Antibody changes against a Nostoc pentapeptide repeat protein

The starting design is an antibody Fv that sits across loops and short strands of its target, a pentapeptide repeat-containing protein from an unclassified Nostoc.

Target: MDAEELLRRYAAGERDFTRVDLEGSNLSGSNLSGSNLSRAQLAWVNLGGADLTGADLTGNLMDNTLYCNTTLPDGAIIVEATYFD

Starting design: VH: EVQLQESGPSLVKPSQTLSLTCSVTGDSITSKSWSWIRKFPGNKLEYMGYINRRGRSSYHPSLKSRISITRDTSKNQHYLQLSSVTTEDTATYYCANGHLTYWGEGTLVTVSA VL: DIVLTQSPATLSVTPGDSVSLSCRASQSVRKYLHWYQQKSHESPRLLIKYASKLESGIPSRFSGSGSGTDFTLSINSVETEDFGMYFCQQRNTAQITFGGGTKLEIK

Predicted starting complex, target first:
Amino acid sequence: MDAEELLRRYAAGERDFTRVDLEGSNLSGSNLSGSNLSRAQLAWVNLGGADLTGADLTGNLMDNTLYCNTTLPDGAIIVEATYFD
Amino acid sequence: EVQLQESGPSLVKPSQTLSLTCSVTGDSITSKSWSWIRKFPGNKLEYMGYINRRGRSSYHPSLKSRISITRDTSKNQHYLQLSSVTTEDTATYYCANGHLTYWGEGTLVTVSA
Amino acid sequence: DIVLTQSPATLSVTPGDSVSLSCRASQSVRKYLHWYQQKSHESPRLLIKYASKLESGIPSRFSGSGSGTDFTLSINSVETEDFGMYFCQQRNTAQITFGGGTKLEIK
């Protein structure tokens, strides 16, 4: 599943994205709030400007995941651009 | 301190497989992603791909049919294989971390009959 | 792929001159633009990350600016050890690309 298809399904009301493979995807600026992304492959994903409020990221690999103005599940915002190893 | 060192043959014949080793010291290769980059004559840099912390690799689409990036966690090494090489694959090959903040010394590989 | 166009291709200067190197992206890379120096027989060295953040250990005469598509690396008062190649690199996507480079050489 690529980022475009994921966002189409989200807009259609889907919230269960457990174990989806998003590695290397560009999800910048996306609304993923309330999504179940547990055990998803998020390595090398661009989450700049993304909203993950209330999302479930349990069991994810966050290797080289890019953050900039990213809202985390707890509502905290990573303002400055950074990478997670 | 993390250090990376490329090794392998400096001369490869056309149609053969180019095989290089990146030896990592000062960190476990399972703690980070690792990248391969090459620099052609004329100073053009090309990002080739990476291997992530779980051992999954991703490649530049133009190389996907010929490239393999793998690792051996017991030796703390990762490897580049590039099959069916031509003279256009002559380049200096570098390994680096996923953020490209530190690079190996590079190794020149010449593809020539 | 995102194309990064660097200009000029070659910049000839006398030590002590101040210079600016340009990198333009074919589409927005936001602030995910990094600058590297590569001297002869050395590996690339990260200078500036995220368009404007100086990497630890890099002299303060180096600075970066820009966002989106237009980026500048500035060197205030070039020193003899600064001659070499300069590359911009983007990572807005996992398909990392580099610019074609600017050669900084002694006049």

H: and L: mark heavy- and light-chain residues, numbered sequentially along each chain; unprefixed residues are the target's. Both chains gather around Trp44. The heavy chain also meets acidic Asp21, Glu23 and Asp63, while the light chain covers Asn46, Leu66 and Cys68.

All structures and binding outcomes here are computed, and none has been measured. Each variant is compared with the reference, the best design so far.

Variant 1. Q: H:Arg54, in CDR-H2, rests against Leu61. What does H:R54Y do? A: It is expected to enhance affinity, and becomes the reference. Tyrosine keeps the Leu61 contact and adds a hydrogen bond to the Met62 backbone. An aromatic ring probably suits this hydrophobic neighbour better than a charged group.

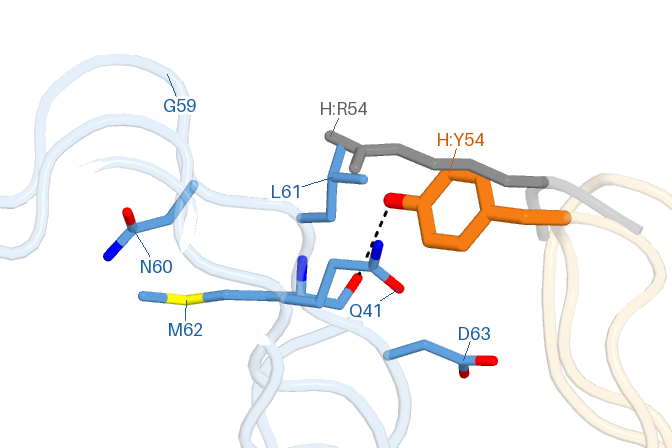
H:R54Y near Leu61, Met62 and Asp63, with the old side chain gray, the new one orange and target residues blue. These views use one predicted model apiece and draw its polar contacts as dashes; the discussion ignores those that don't recur across predictions.

Variant 2. Q: H:Thr101 in CDR-H3 has no steady target contact, while L:Tyr32 in CDR-L1 lies against Asn46, Leu66 and Cys68. What follows from H:T101D with L:Y32F? A: The pair is expected to enhance affinity greatly, and both changes enter the reference. L:Phe32 keeps those neighbours and adds Gly48, while H:Asp101 only grazes Tyr83. Losing the hydroxyl may suit this partly nonpolar patch, but neither change is tested alone.

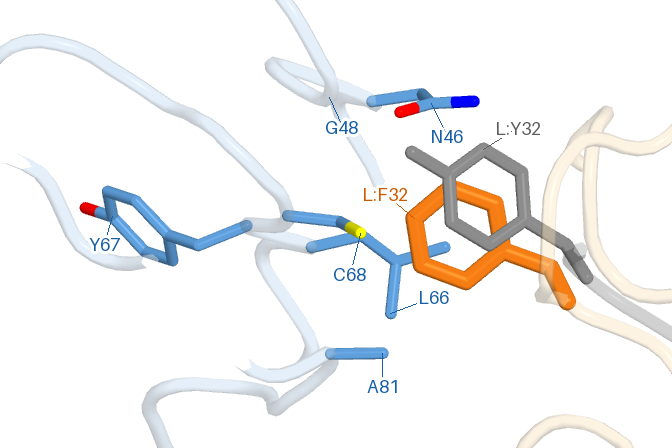
L:Y32F beside Asn46, Gly48, Leu66 and Cys68.

Variant 3. Q: L:Asn92 in CDR-L3 hydrogen-bonds to Asn46 through both side chain and backbone. How does L:N92F fare? A: A large drop in affinity is expected. Phenylalanine leans on Asn26 and retains the backbone bond, but cannot make the side-chain bond. The new packing apparently fails to replace that polar pairing.

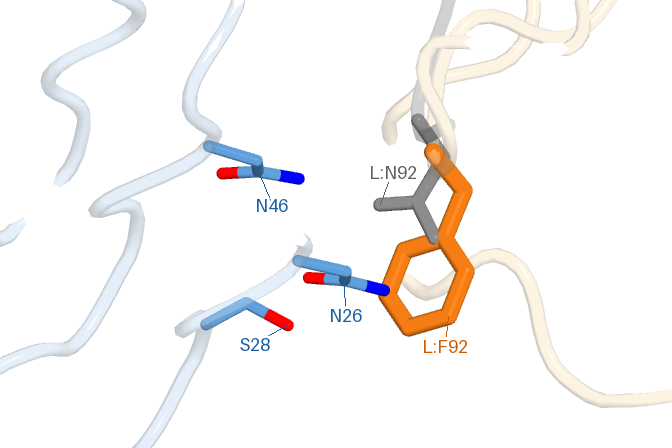
L:N92F among Asn26, Ser28 and Asn46.

Variant 4. Q: H:Tyr54 contacts Leu61 and the Met62 backbone, and L:Asn92 bonds to Asn46. What if H:Y54A accompanies L:N92F? A: This is expected to reduce affinity sharply. No reliable binding arrangement emerges, so the new contacts are unknown. L:N92F is already costly alone, leaving the alanine's share unclear.

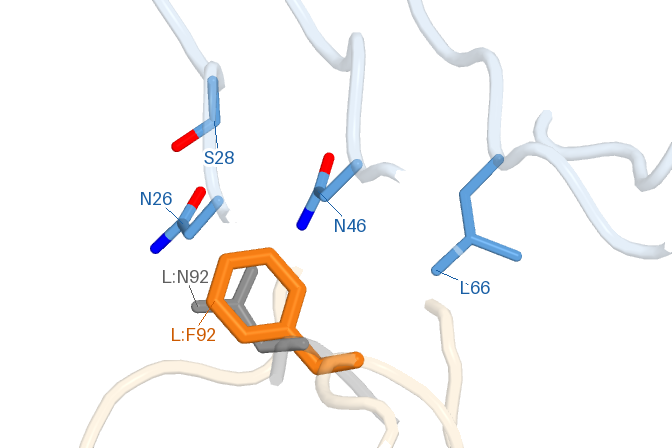
L:N92F with Asn26, Ser28, Asn46 and Leu66.

Variant 5. Q: L:Arg91 in CDR-L3 lies against Trp44 and Leu66 and hydrogen-bonds to the Asn64 backbone. What comes of L:R91V? A: Predicted affinity falls steeply. Valine merely brushes Leu66, and the Trp44 and Asn64 contacts disappear. It is probably too short to span the site, and its side chain offers no hydrogen-bond donor.

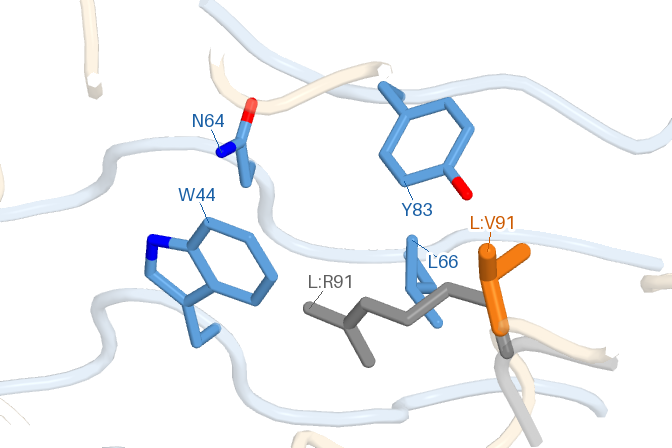
L:R91V near Trp44, Asn64, Leu66 and Tyr83.

Variant 6. Q: H:Lys32 in CDR-H1 only skims Asp63 and Asp85, while H:Tyr54 engages Leu61 and Met62. What about H:K32R with H:Y54A? A: Together they are expected to reduce affinity greatly. H:Arg32 hardly reaches Asp85, and H:Ala54 loses the Met62 bond and most of the Leu61 contact. Removing the ring is a plausible cause, though the two effects cannot be separated.

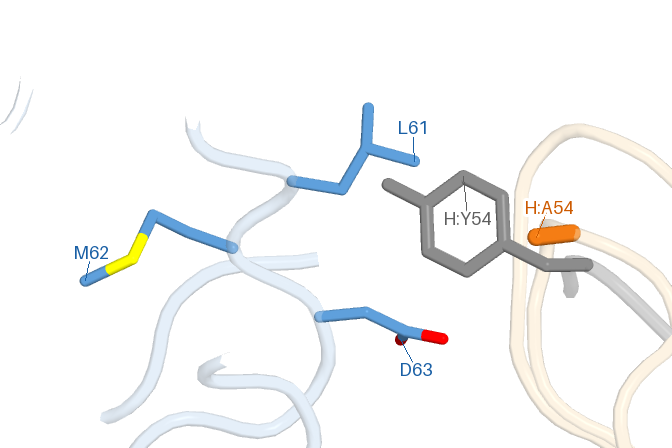
H:Y54A beside Leu61, Met62 and Asp63.

Variant 7. Q: H:Tyr54 meets Leu61 and Met62, and L:Arg91 meets Trp44, Asn64 and Leu66. How do H:Y54A and L:R91V perform together? A: Much weaker binding is predicted. Both small side chains make only glancing contacts and lose their predecessors' hydrogen bonds. A new salt bridge from H:Arg53 to Asp63 evidently does not compensate.

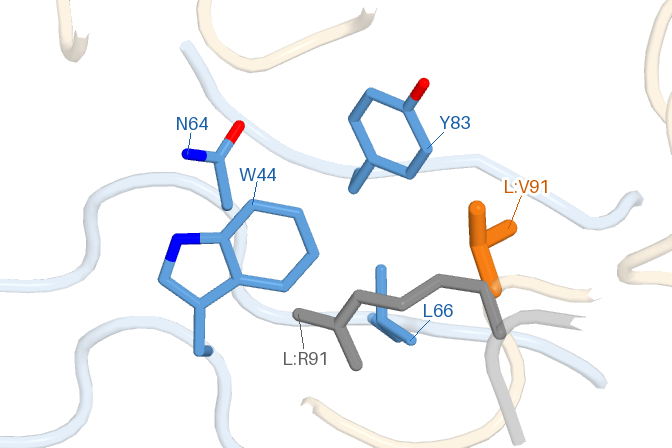
L:R91V amid Trp44, Asn64, Leu66 and Tyr83.

Variant 8. Q: L:Ala94 in CDR-L3 sits against Gly24. What is the effect of L:A94M? A: The change is expected to reduce affinity markedly, and the complex cannot be placed with confidence. Alanine against glycine suggests a close approach to the target backbone, with little room for methionine.

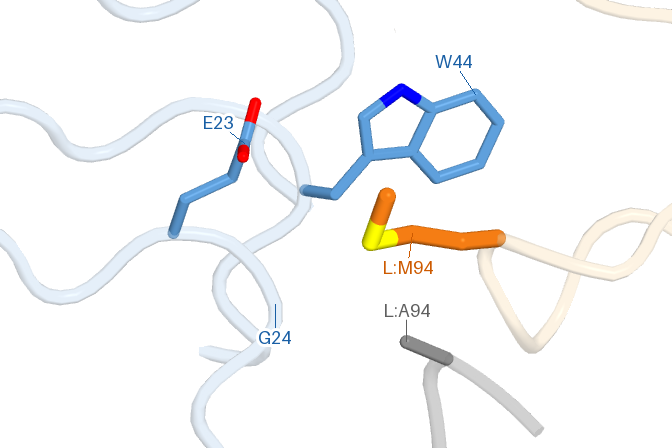
L:A94M near Glu23, Gly24 and Trp44.

Variant 9. Q: L:Tyr50 in CDR-L2 rests on Ala81 and Thr82. Where does L:Y50H lead? A: Expected affinity is essentially unchanged, and the reference keeps tyrosine. Histidine holds on to Ala81 and trades Thr82 for Tyr83. Either flat ring seems able to cover this surface.

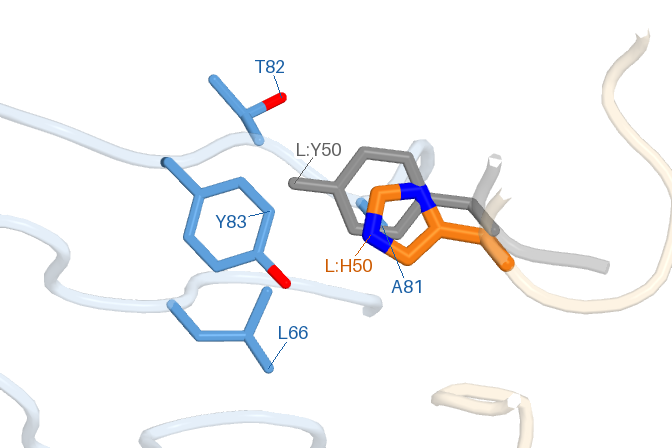
L:Y50H beside Ala81, Thr82 and Tyr83.

Variant 10. Q: H:Lys32 lightly touches Asp63 and Asp85, and L:Ile96 in CDR-L3 presses on Trp44. What happens with H:K32R plus L:I96Y? A: A severe loss of affinity is predicted, with no dependable docking. Tyrosine may crowd the space around Trp44, but a contribution from H:K32R cannot be excluded.

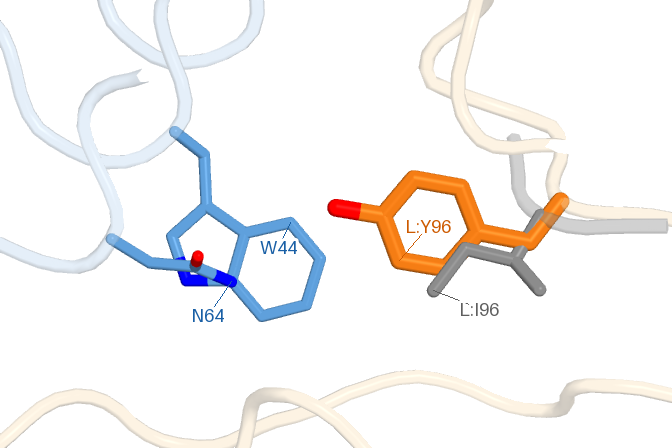
L:I96Y overlaid on the reference pose, near Trp44 and Asn64.

Variant 11. Q: H:Tyr54 contacts Leu61 and Met62, while L:Phe32 covers Asn46, Gly48, Leu66 and Cys68. How does the design respond to H:Y54M with L:F32M? A: These changes are expected to reduce affinity substantially, and the binding position becomes uncertain. Flexible methionines may cover these surfaces less well than flat rings, although either change could be responsible.

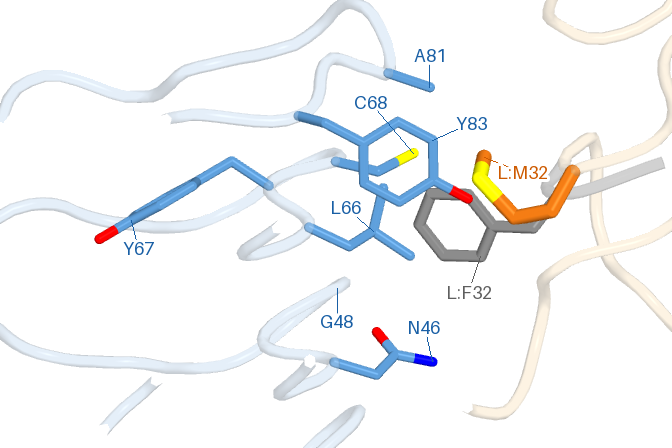
L:F32M among Asn46, Gly48, Leu66 and Cys68.

Variant 12. Q: H:Arg56 in CDR-H2 forms salt bridges with Asp21 and Glu23. What does H:R56S bring? A: Affinity is expected to fall a long way, and no trustworthy pose is found. Serine is short and neutral, so the likely cause is the loss of charge pairing with this acidic patch.

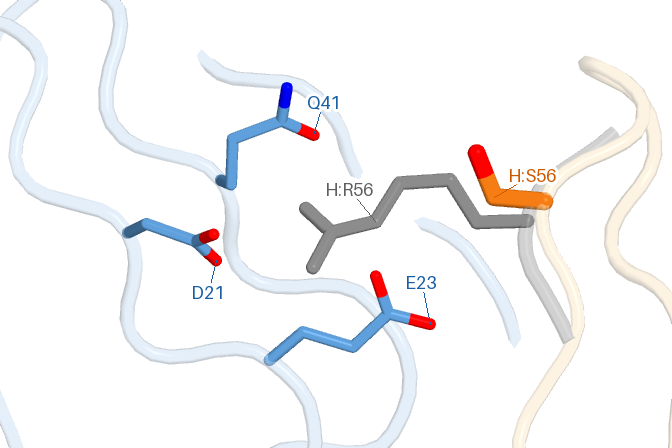
H:R56S overlaid on the reference pose, near Asp21, Glu23 and Gln41.

Variant 13. Q: In CDR-H3, H:Gly98 grazes Trp44 and Asn64, and H:His99 lies against Asn64 and Tyr83. What results from H:G98L with H:H99D? A: The prediction is far weaker binding, without a settled arrangement. Leucine may crowd the loop, while aspartate removes a ring and brings negative charge near Asp63 and Asp85. Neither explanation is tested separately.

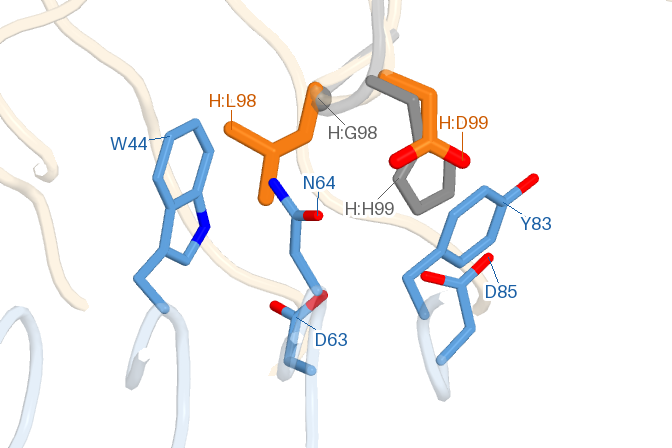
H:G98L and H:H99D overlaid on the reference pose, with Trp44, Asp63, Asn64, Tyr83 and Asp85.

Variant 14. Q: L:Arg91 touches Trp44 and Leu66 and bonds to the Asn64 backbone. How does L:R91K compare? A: It is expected to reduce affinity. Lysine still packs against Trp44 and hydrogen-bonds to Asn64, but loses Leu66 and the backbone bond. Positive charge alone seems insufficient; arginine's reach and flat guanidinium group probably matter too.

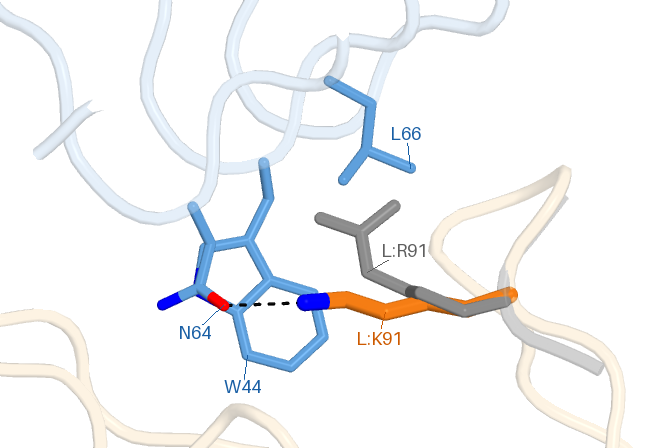
L:R91K beside Trp44, Asn64 and Leu66.

Variant 15. Q: H:Tyr50 in CDR-H2 bonds to Glu23 and flanks Trp44, while L:Arg91 contacts Trp44, Asn64 and Leu66. What do H:Y50W and L:R91W yield? A: They are expected to reduce affinity heavily, and no credible pose remains. The bulky rings may crowd Trp44 and disrupt the hydrogen bonds, though their separate effects are unknown.

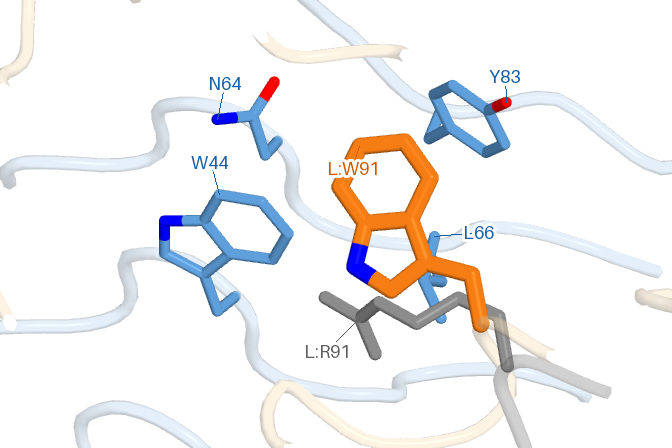
L:R91W near Trp44, Asn64, Leu66 and Tyr83.

The best design overall is variant 2, carrying H:R54Y, H:T101D and L:Y32F. Its predicted affinity is far above that of the start, and its modelled interface is moderately confident.

Final design: VH: EVQLQESGPSLVKPSQTLSLTCSVTGDSITSKSWSWIRKFPGNKLEYMGYINRYGRSSYHPSLKSRISITRDTSKNQHYLQLSSVTTEDTATYYCANGHLDYWGEGTLVTVSA VL: DIVLTQSPATLSVTPGDSVSLSCRASQSVRKFLHWYQQKSHESPRLLIKYASKLESGIPSRFSGSGSGTDFTLSINSVETEDFGMYFCQQRNTAQITFGGGTKLEIK

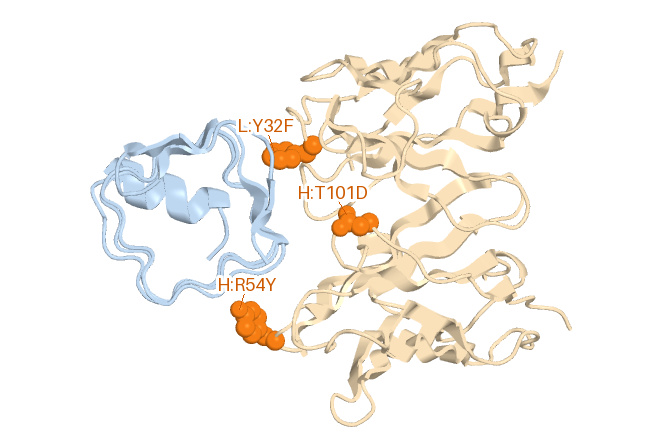
The whole final complex, with the target pale blue, the binder pale orange and side chains that differ from the start as orange spheres.

Against this target, the predictions favor arginine at L:91 to span Trp44, Asn64 and Leu66, and arginine at H:56 to pair with Asp21 and Glu23. They also favor tyrosine at H:54 beside Leu61 and Met62, asparagine at L:92 to bond with Asn46, and a small residue at L:94 facing Gly24. L:50 accepts tyrosine or histidine.

Phenylalanine at L:32 and aspartate at H:101 are supported only as a pair. Combined changes likewise give tentative reasons to keep H:Tyr50, H:Gly98, H:His99 and L:Ile96. Overall, the predictions argue against shortening the key arginines, trading side-chain hydrogen bonds for nonpolar packing, and adding bulk near Gly24 or, less certainly, Trp44.